Engineer: The target is a bacterial polymerase nucleotidyl transferase domain-containing protein: MPVGKKQVNQYLKAYINRLTTDLSPCKVILYGSLAKDTYRLGESDIDLLVVSKKFEAMDEDERFDYLYKKTTGFPLDWHVYGLTPKEAANISPLNTLSEALRTGKILVE

The starting binder is a nanobody: QVQLQESGGGSVQPGGSLTLSCAASGYTISDYYNGWFRQAPGKENEGVAAINGKTGSTTYADSVKGRFTISRDNAKDTVYLRMNSLKPEDTAIYYCASFKYDEDTLKLYYYWGQGTQVTVSS

Where do they meet?

Analyst: The site spans target helix and loop residues between Pro85 and Arg102, plus a patch around Lys27 and Val51. The binder's Tyr33, Phe37, Ala50 and Phe99 gather around target Pro93, while CDR3 also reaches the helices and Lys27. Numbering is sequential along each chain, without an antibody scheme. All structures and binding outcomes here are computed rather than measured.

Engineer: Each step modifies the baseline, the best binder so far. Which direction does binding move with Lys107 to Glu?

Analyst: It is predicted to stay flat, so the baseline stands. This CDR3 lysine has no steady target contact, and glutamate only grazes target Lys27.

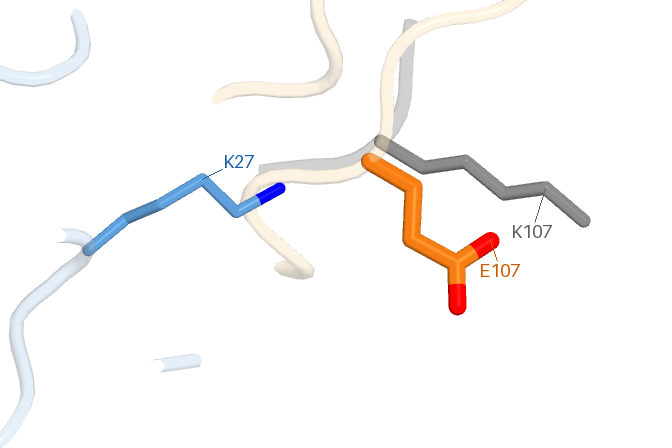
Lys107 to Glu beside target Lys27, with the old side chain gray, the new one orange and target residues blue. Dashes in these pictures mark polar contacts in a single prediction; the text counts only contacts that most of the models share.

Engineer: Does Tyr101 to Asn, with Leu108 to Met, reduce binding?

Analyst: Yes, predicted binding falls sharply. In CDR3, Tyr101 lies against target Pro85, Ala88, Ala89 and Leu101. Asparagine hydrogen-bonds to the Ala88 backbone but loses Pro85, while Met108 adds target Leu101. Binder Leu106 gains target Val51 but loses Pro85 and its hydrogen bond to Lys27. Losing the ring may be costly, though neither replacement is isolated.

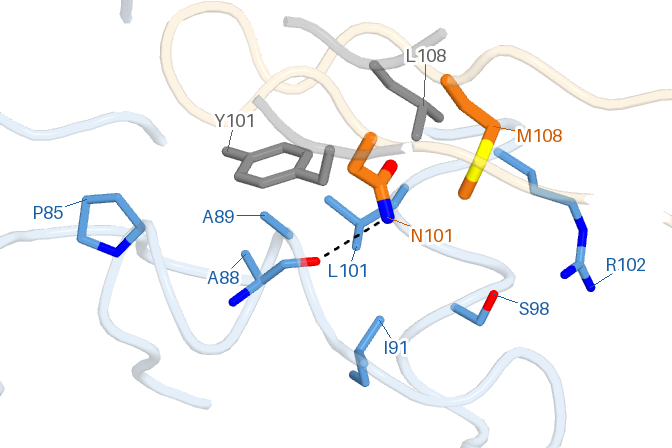
Tyr101 to Asn and Leu108 to Met, with target Pro85, Ala88, Ala89, Leu101 and Arg102.

Engineer: Where does Glu103 to Ser, with Leu106 to Lys, land relative to the baseline?

Analyst: Far below it, with no reliable predicted pose. In the baseline's CDR3, Glu103 meets target Lys86 and Ala89, and Leu106 meets target Lys27 and Pro85. Removing an acid and adding a base near two lysines plausibly creates repulsion.

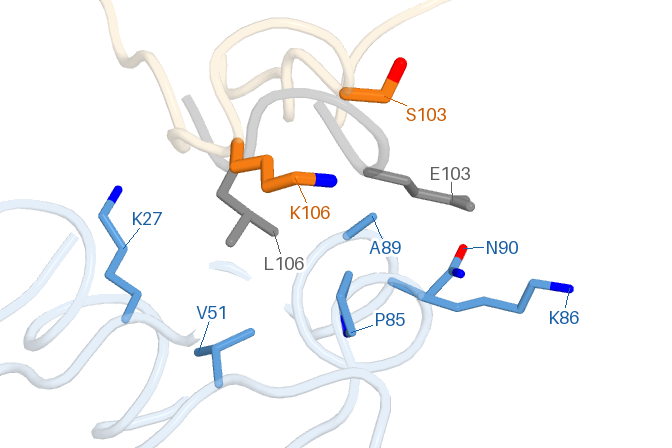
Glu103 to Ser and Leu106 to Lys, overlaid on the earlier pose near target Lys27, Pro85 and Lys86.

Engineer: Which way does binding go with Thr59 to Leu?

Analyst: Steeply downward in the prediction, and the pose becomes uncertain. This CDR2 threonine touches and hydrogen-bonds to target Ser92. Leucine is bulkier and has no hydroxyl, which probably suits that polar spot poorly.

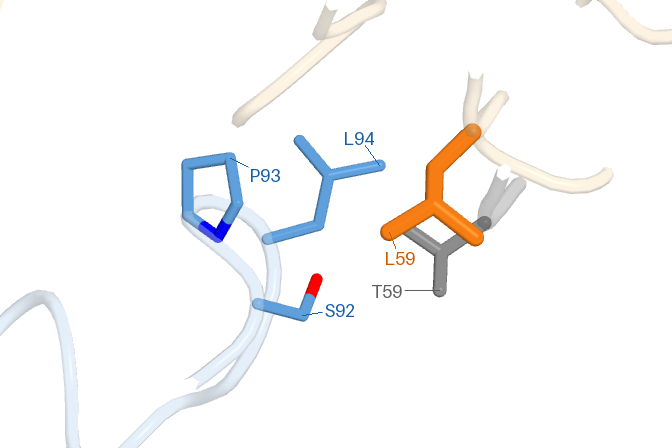
Thr59 to Leu, with target Ser92, Pro93 and Leu94.

Engineer: Does Phe99 to Leu weaken binding?

Analyst: Yes, the predicted loss is large. The CDR3 ring spans target Pro93 and Arg102, whereas the leucine variant has no dependable placement. Leucine is also hydrophobic, so shape seems to matter here.

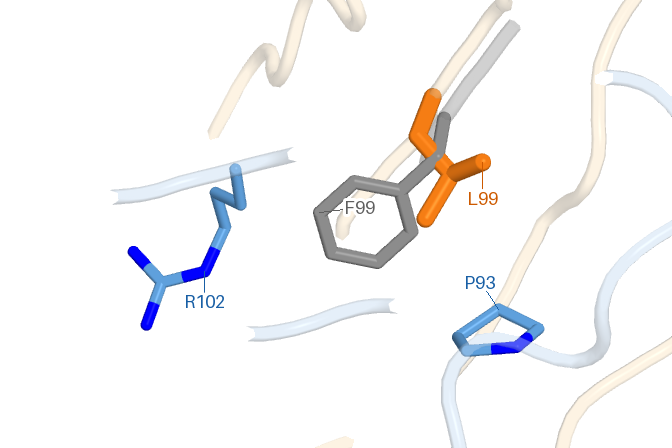
Phe99 to Leu, with target Pro93 and Arg102.

Engineer: Where does Ala50 to Leu place against the baseline?

Analyst: Far below, without a trustworthy modelled pose. This CDR2 methyl group sits directly against target Pro93, and there may be no room for more.

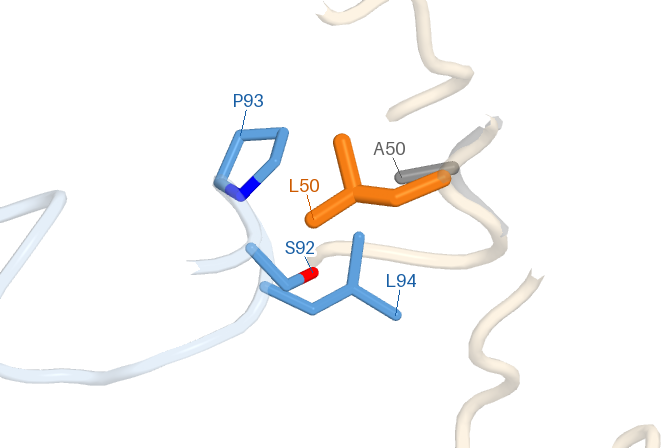
Ala50 to Leu, overlaid on the earlier pose near target Ser92, Pro93 and Leu94.

Engineer: Which direction does binding take with Leu106 to Met?

Analyst: Upward, by prediction, and Met106 enters the baseline. It keeps the backbone hydrogen bond to target Lys27 and the contacts with Lys27 and Pro85, adding target Cys26 and Val51. The longer, flexible side chain apparently reaches further across this patch.

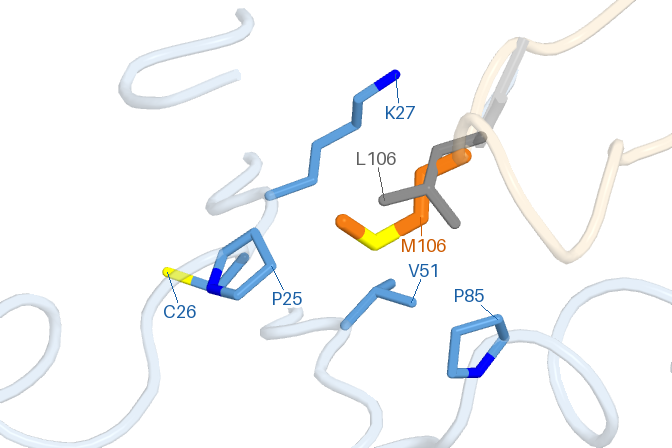
Leu106 to Met, with target Cys26, Lys27, Val51 and Pro85.

Engineer: Does Lys107 to Glu, with Tyr110 to Glu, reduce binding?

Analyst: No, predicted binding increases, and both carry forward. Position 107 brushes target Lys27 before and after. Glu110, also in CDR3, lightly touches target Arg102, where tyrosine had no steady contact, and binder Leu108 loses target Leu101. Extra negative charge may suit the two basic residues. Glu107 alone was neutral on the earlier baseline, which points to Glu110 or the combination.

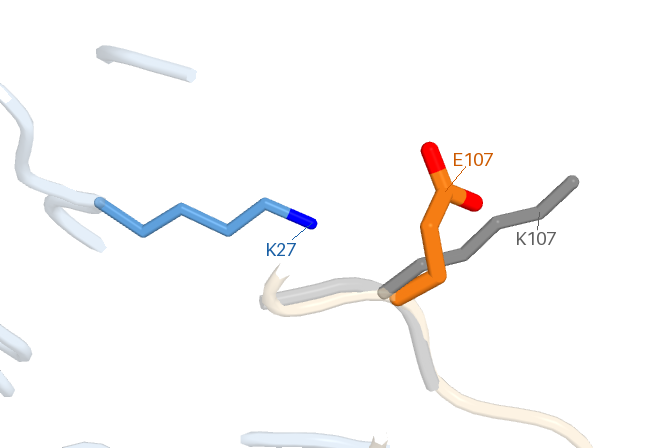
Lys107 to Glu, with target Lys27.

Engineer: Where does Glu110 to Asp land?

Analyst: On par in the prediction, so Glu110 stays. The shorter acid loses the faint contact with target Arg102, suggesting that this contact itself contributes little.

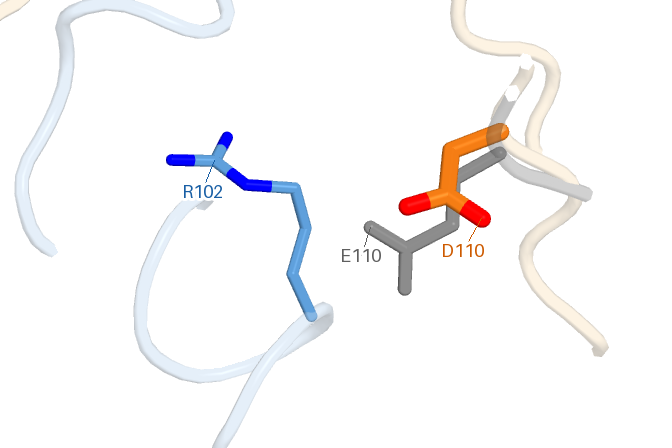
Glu110 to Asp, with target Arg102.

Engineer: Which way does Asn52 to Thr move binding?

Analyst: Far downward, as computed. In CDR2, Asn52 only skims target Asn90, and threonine has no lasting contact. Binder Tyr33 gains a hydrogen bond to the Asn90 backbone and Phe37 reaches target Arg102, while binder Thr59 loses its packing against target Ser92. These shifts don't readily explain so large a drop.

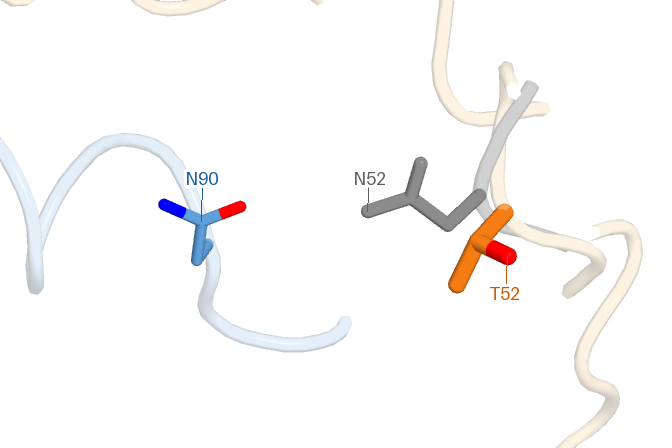
Asn52 to Thr, with target Asn90.

Engineer: Does Phe99 to Tyr lower binding?

Analyst: Yes, it lowers predicted binding. Tyrosine keeps target Arg102 but loses Pro93, perhaps because accommodating the hydroxyl displaces the ring.

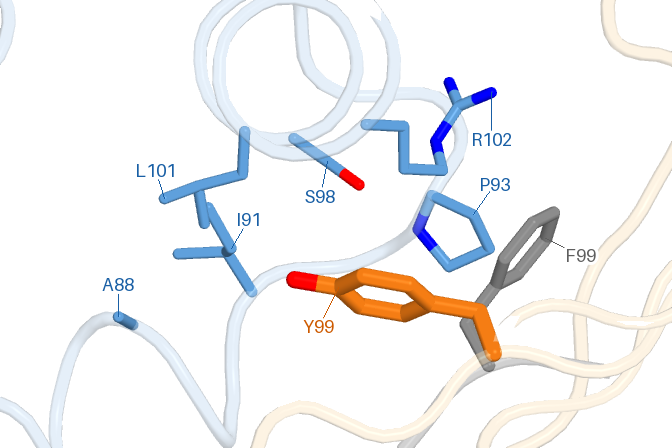
Phe99 to Tyr, with target residues including Pro93 and Arg102.

Engineer: Where does Tyr101 to Phe stand relative to the baseline?

Analyst: Above it in the prediction, so Phe101 is kept. Both rings contact target Val51, Pro85, Ala88, Ala89 and Leu101, so new contacts don't explain the gain. That surface is nonpolar, and removing the hydroxyl may spare the cost of burying it.

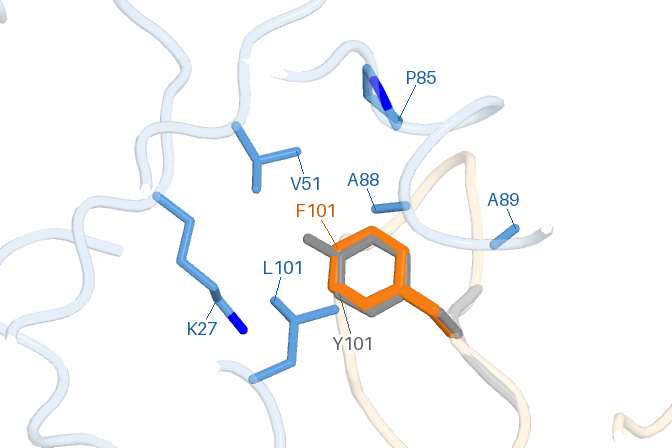
Tyr101 to Phe, with target Val51, Pro85, Ala88, Ala89 and Leu101.

Engineer: Which direction does binding move with Phe99 to Ala?

Analyst: Sharply downward, with no convincing predicted pose. A methyl group is probably too short to bridge target Pro93 and Arg102 as the ring does.

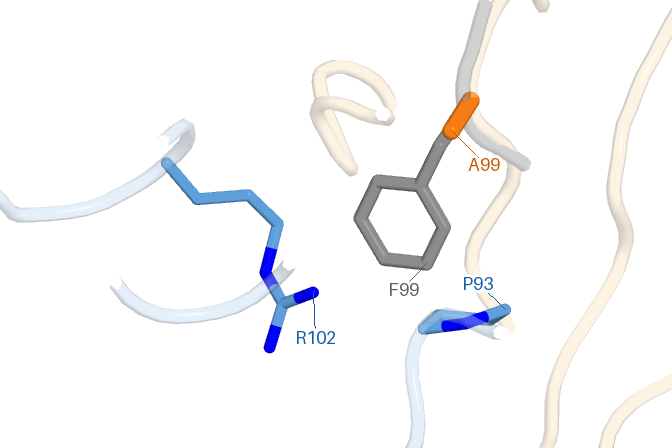
Phe99 to Ala, overlaid on the earlier pose near target Pro93 and Arg102.

Engineer: Does Phe101 to Trp reduce binding?

Analyst: Yes, a large reduction is expected. Tryptophan retains most of the contacts but trades target Pro85 for Lys27. The larger ring presumably cannot seat itself the same way.

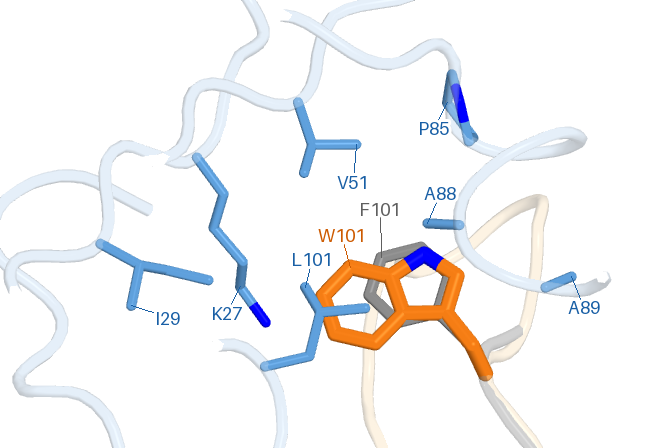
Phe101 to Trp, with target residues including Lys27, Val51 and Pro85.

Engineer: Where does Phe101 to Asn, with Leu108 to Asp, land?

Analyst: Far below the baseline, as modelled. Of the ring's partners, asparagine keeps only target Ala89, while Asp108 still meets target Arg102. Binder Phe37, Glu103 and Met106 lose target Pro93, Ala89 and Cys26, respectively. Lost nonpolar packing is a likely cause, though either replacement could contribute.

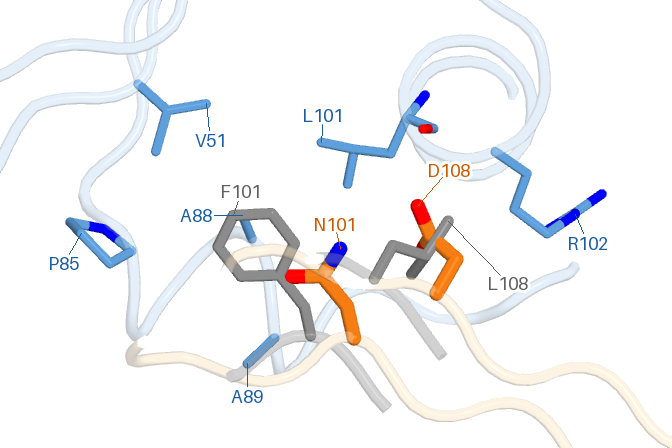
Phe101 to Asn and Leu108 to Asp, with target Val51, Pro85, Ala89 and Arg102.

Engineer: Which way does binding go with Ala50 to Ile plus Phe101 to Trp?

Analyst: Steeply downward in the prediction, leaving the pose unresolved. Both target Pro93 and the nonpolar patch around Ala88 would face bulkier side chains. Trp101 is already damaging alone, so the share due to Ile50 is unknown.

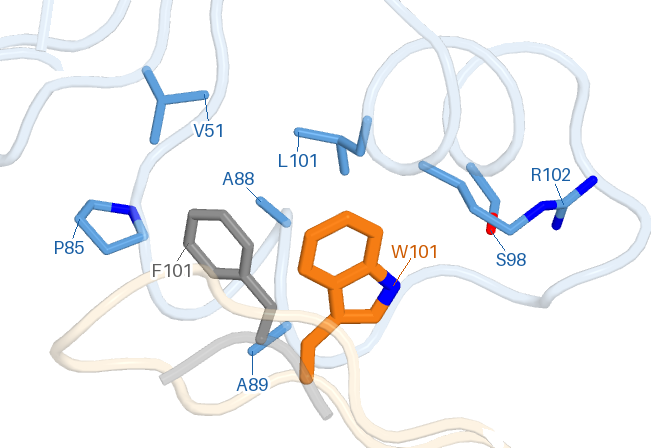
Phe101 to Trp, with target Val51, Pro85, Ala88, Ala89 and Leu101.

Engineer: Does Ala50 to Glu weaken binding?

Analyst: Yes, computed binding drops greatly. Glutamate keeps target Pro93, adds Leu94 and hydrogen-bonds to Ser92. Binder Tyr33 also gains a hydrogen bond to the target Asn90 backbone, and Glu110 a salt bridge to target Arg102. However, binder Phe37 leaves Pro93, and Thr59 loses Ser92 entirely. The new bonds apparently cannot repay crowding a charge into this cluster.

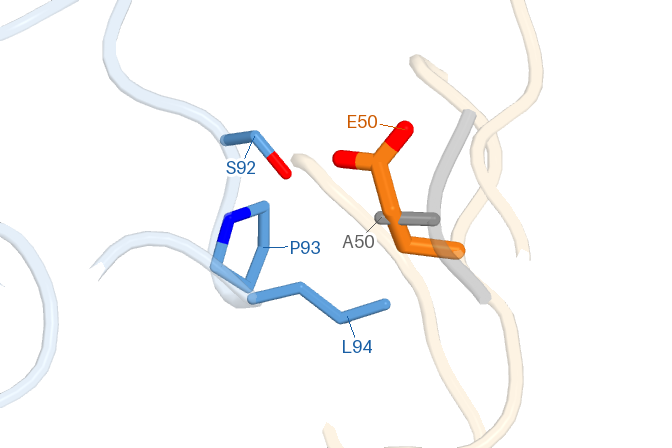
Ala50 to Glu, with target Ser92, Pro93 and Leu94.

Engineer: Where does Phe99 to Trp, with Glu103 to Asp, place?

Analyst: Below the baseline in predicted binding. Trp99 adds target Leu101 to Pro93 and Arg102, and binder Glu110 forms a salt bridge with Arg102. The shorter Asp103 keeps target Pro85 but loses Lys86 and Ala89. Either the added bulk or the lost reach could be responsible.

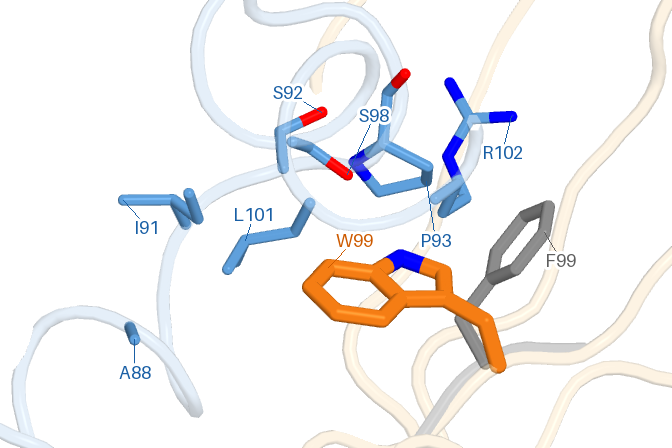
Phe99 to Trp, with target residues including Pro93, Leu101 and Arg102.

Engineer: Which direction does binding move with Phe99 to Ile?

Analyst: It stays about level in the prediction, and Phe99 remains. Isoleucine preserves contact with target Pro93 and Arg102, though binder Glu103 loses target Ala89. A ring therefore seems dispensable, and isoleucine's branching may fit where leucine's does not.

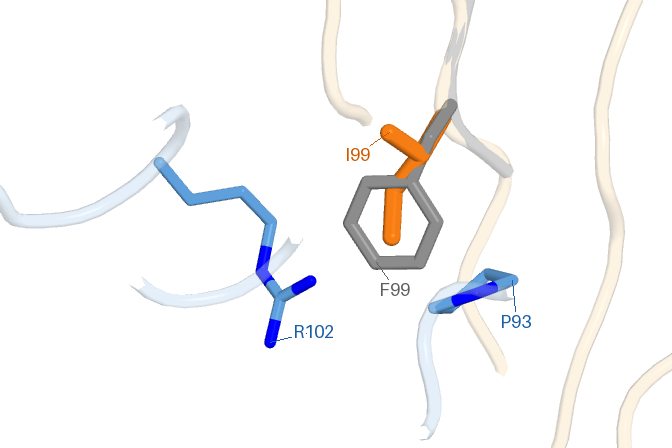
Phe99 to Ile, with target Pro93 and Arg102.

Engineer: Which design is best overall?

Analyst: The one carrying Tyr101 to Phe, Leu106 to Met, Lys107 to Glu and Tyr110 to Glu. It is predicted to bind far better than the start, with a confidently modelled interface: QVQLQESGGGSVQPGGSLTLSCAASGYTISDYYNGWFRQAPGKENEGVAAINGKTGSTTYADSVKGRFTISRDNAKDTVYLRMNSLKPEDTAIYYCASFKFDEDTMELYEYWGQGTQVTVSS

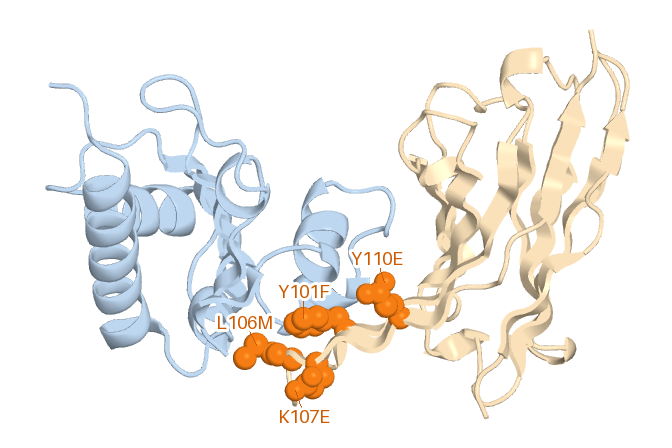
The final complex, with the target pale blue, the binder pale orange and side chains that differ from the start as orange spheres.

Engineer: What does this target want from a binder?

Analyst: The predictions favor a close nonpolar fit in two areas. Around target Pro93, that means binder Tyr33 and Phe37, a small Ala50, and Phe or Ile at 99, with Thr59 hydrogen-bonding to target Ser92 and binder Asn52 retained. Around target Val51 and Pro85, it means Phe101 and a flexible Met106, flanked by Glu103. At the edge, they favor keeping Leu108 against target Arg102 and, more tentatively, acids at binder positions 107 and 110.

They disfavor enlarging Ala50, Leu at 59, Thr at 52, Ala, Leu or Tyr at 99, and tryptophan or, probably, small polar residues at 101. Extra hydrogen bonds and salt bridges bring no predicted gain in variants that also give up existing packing.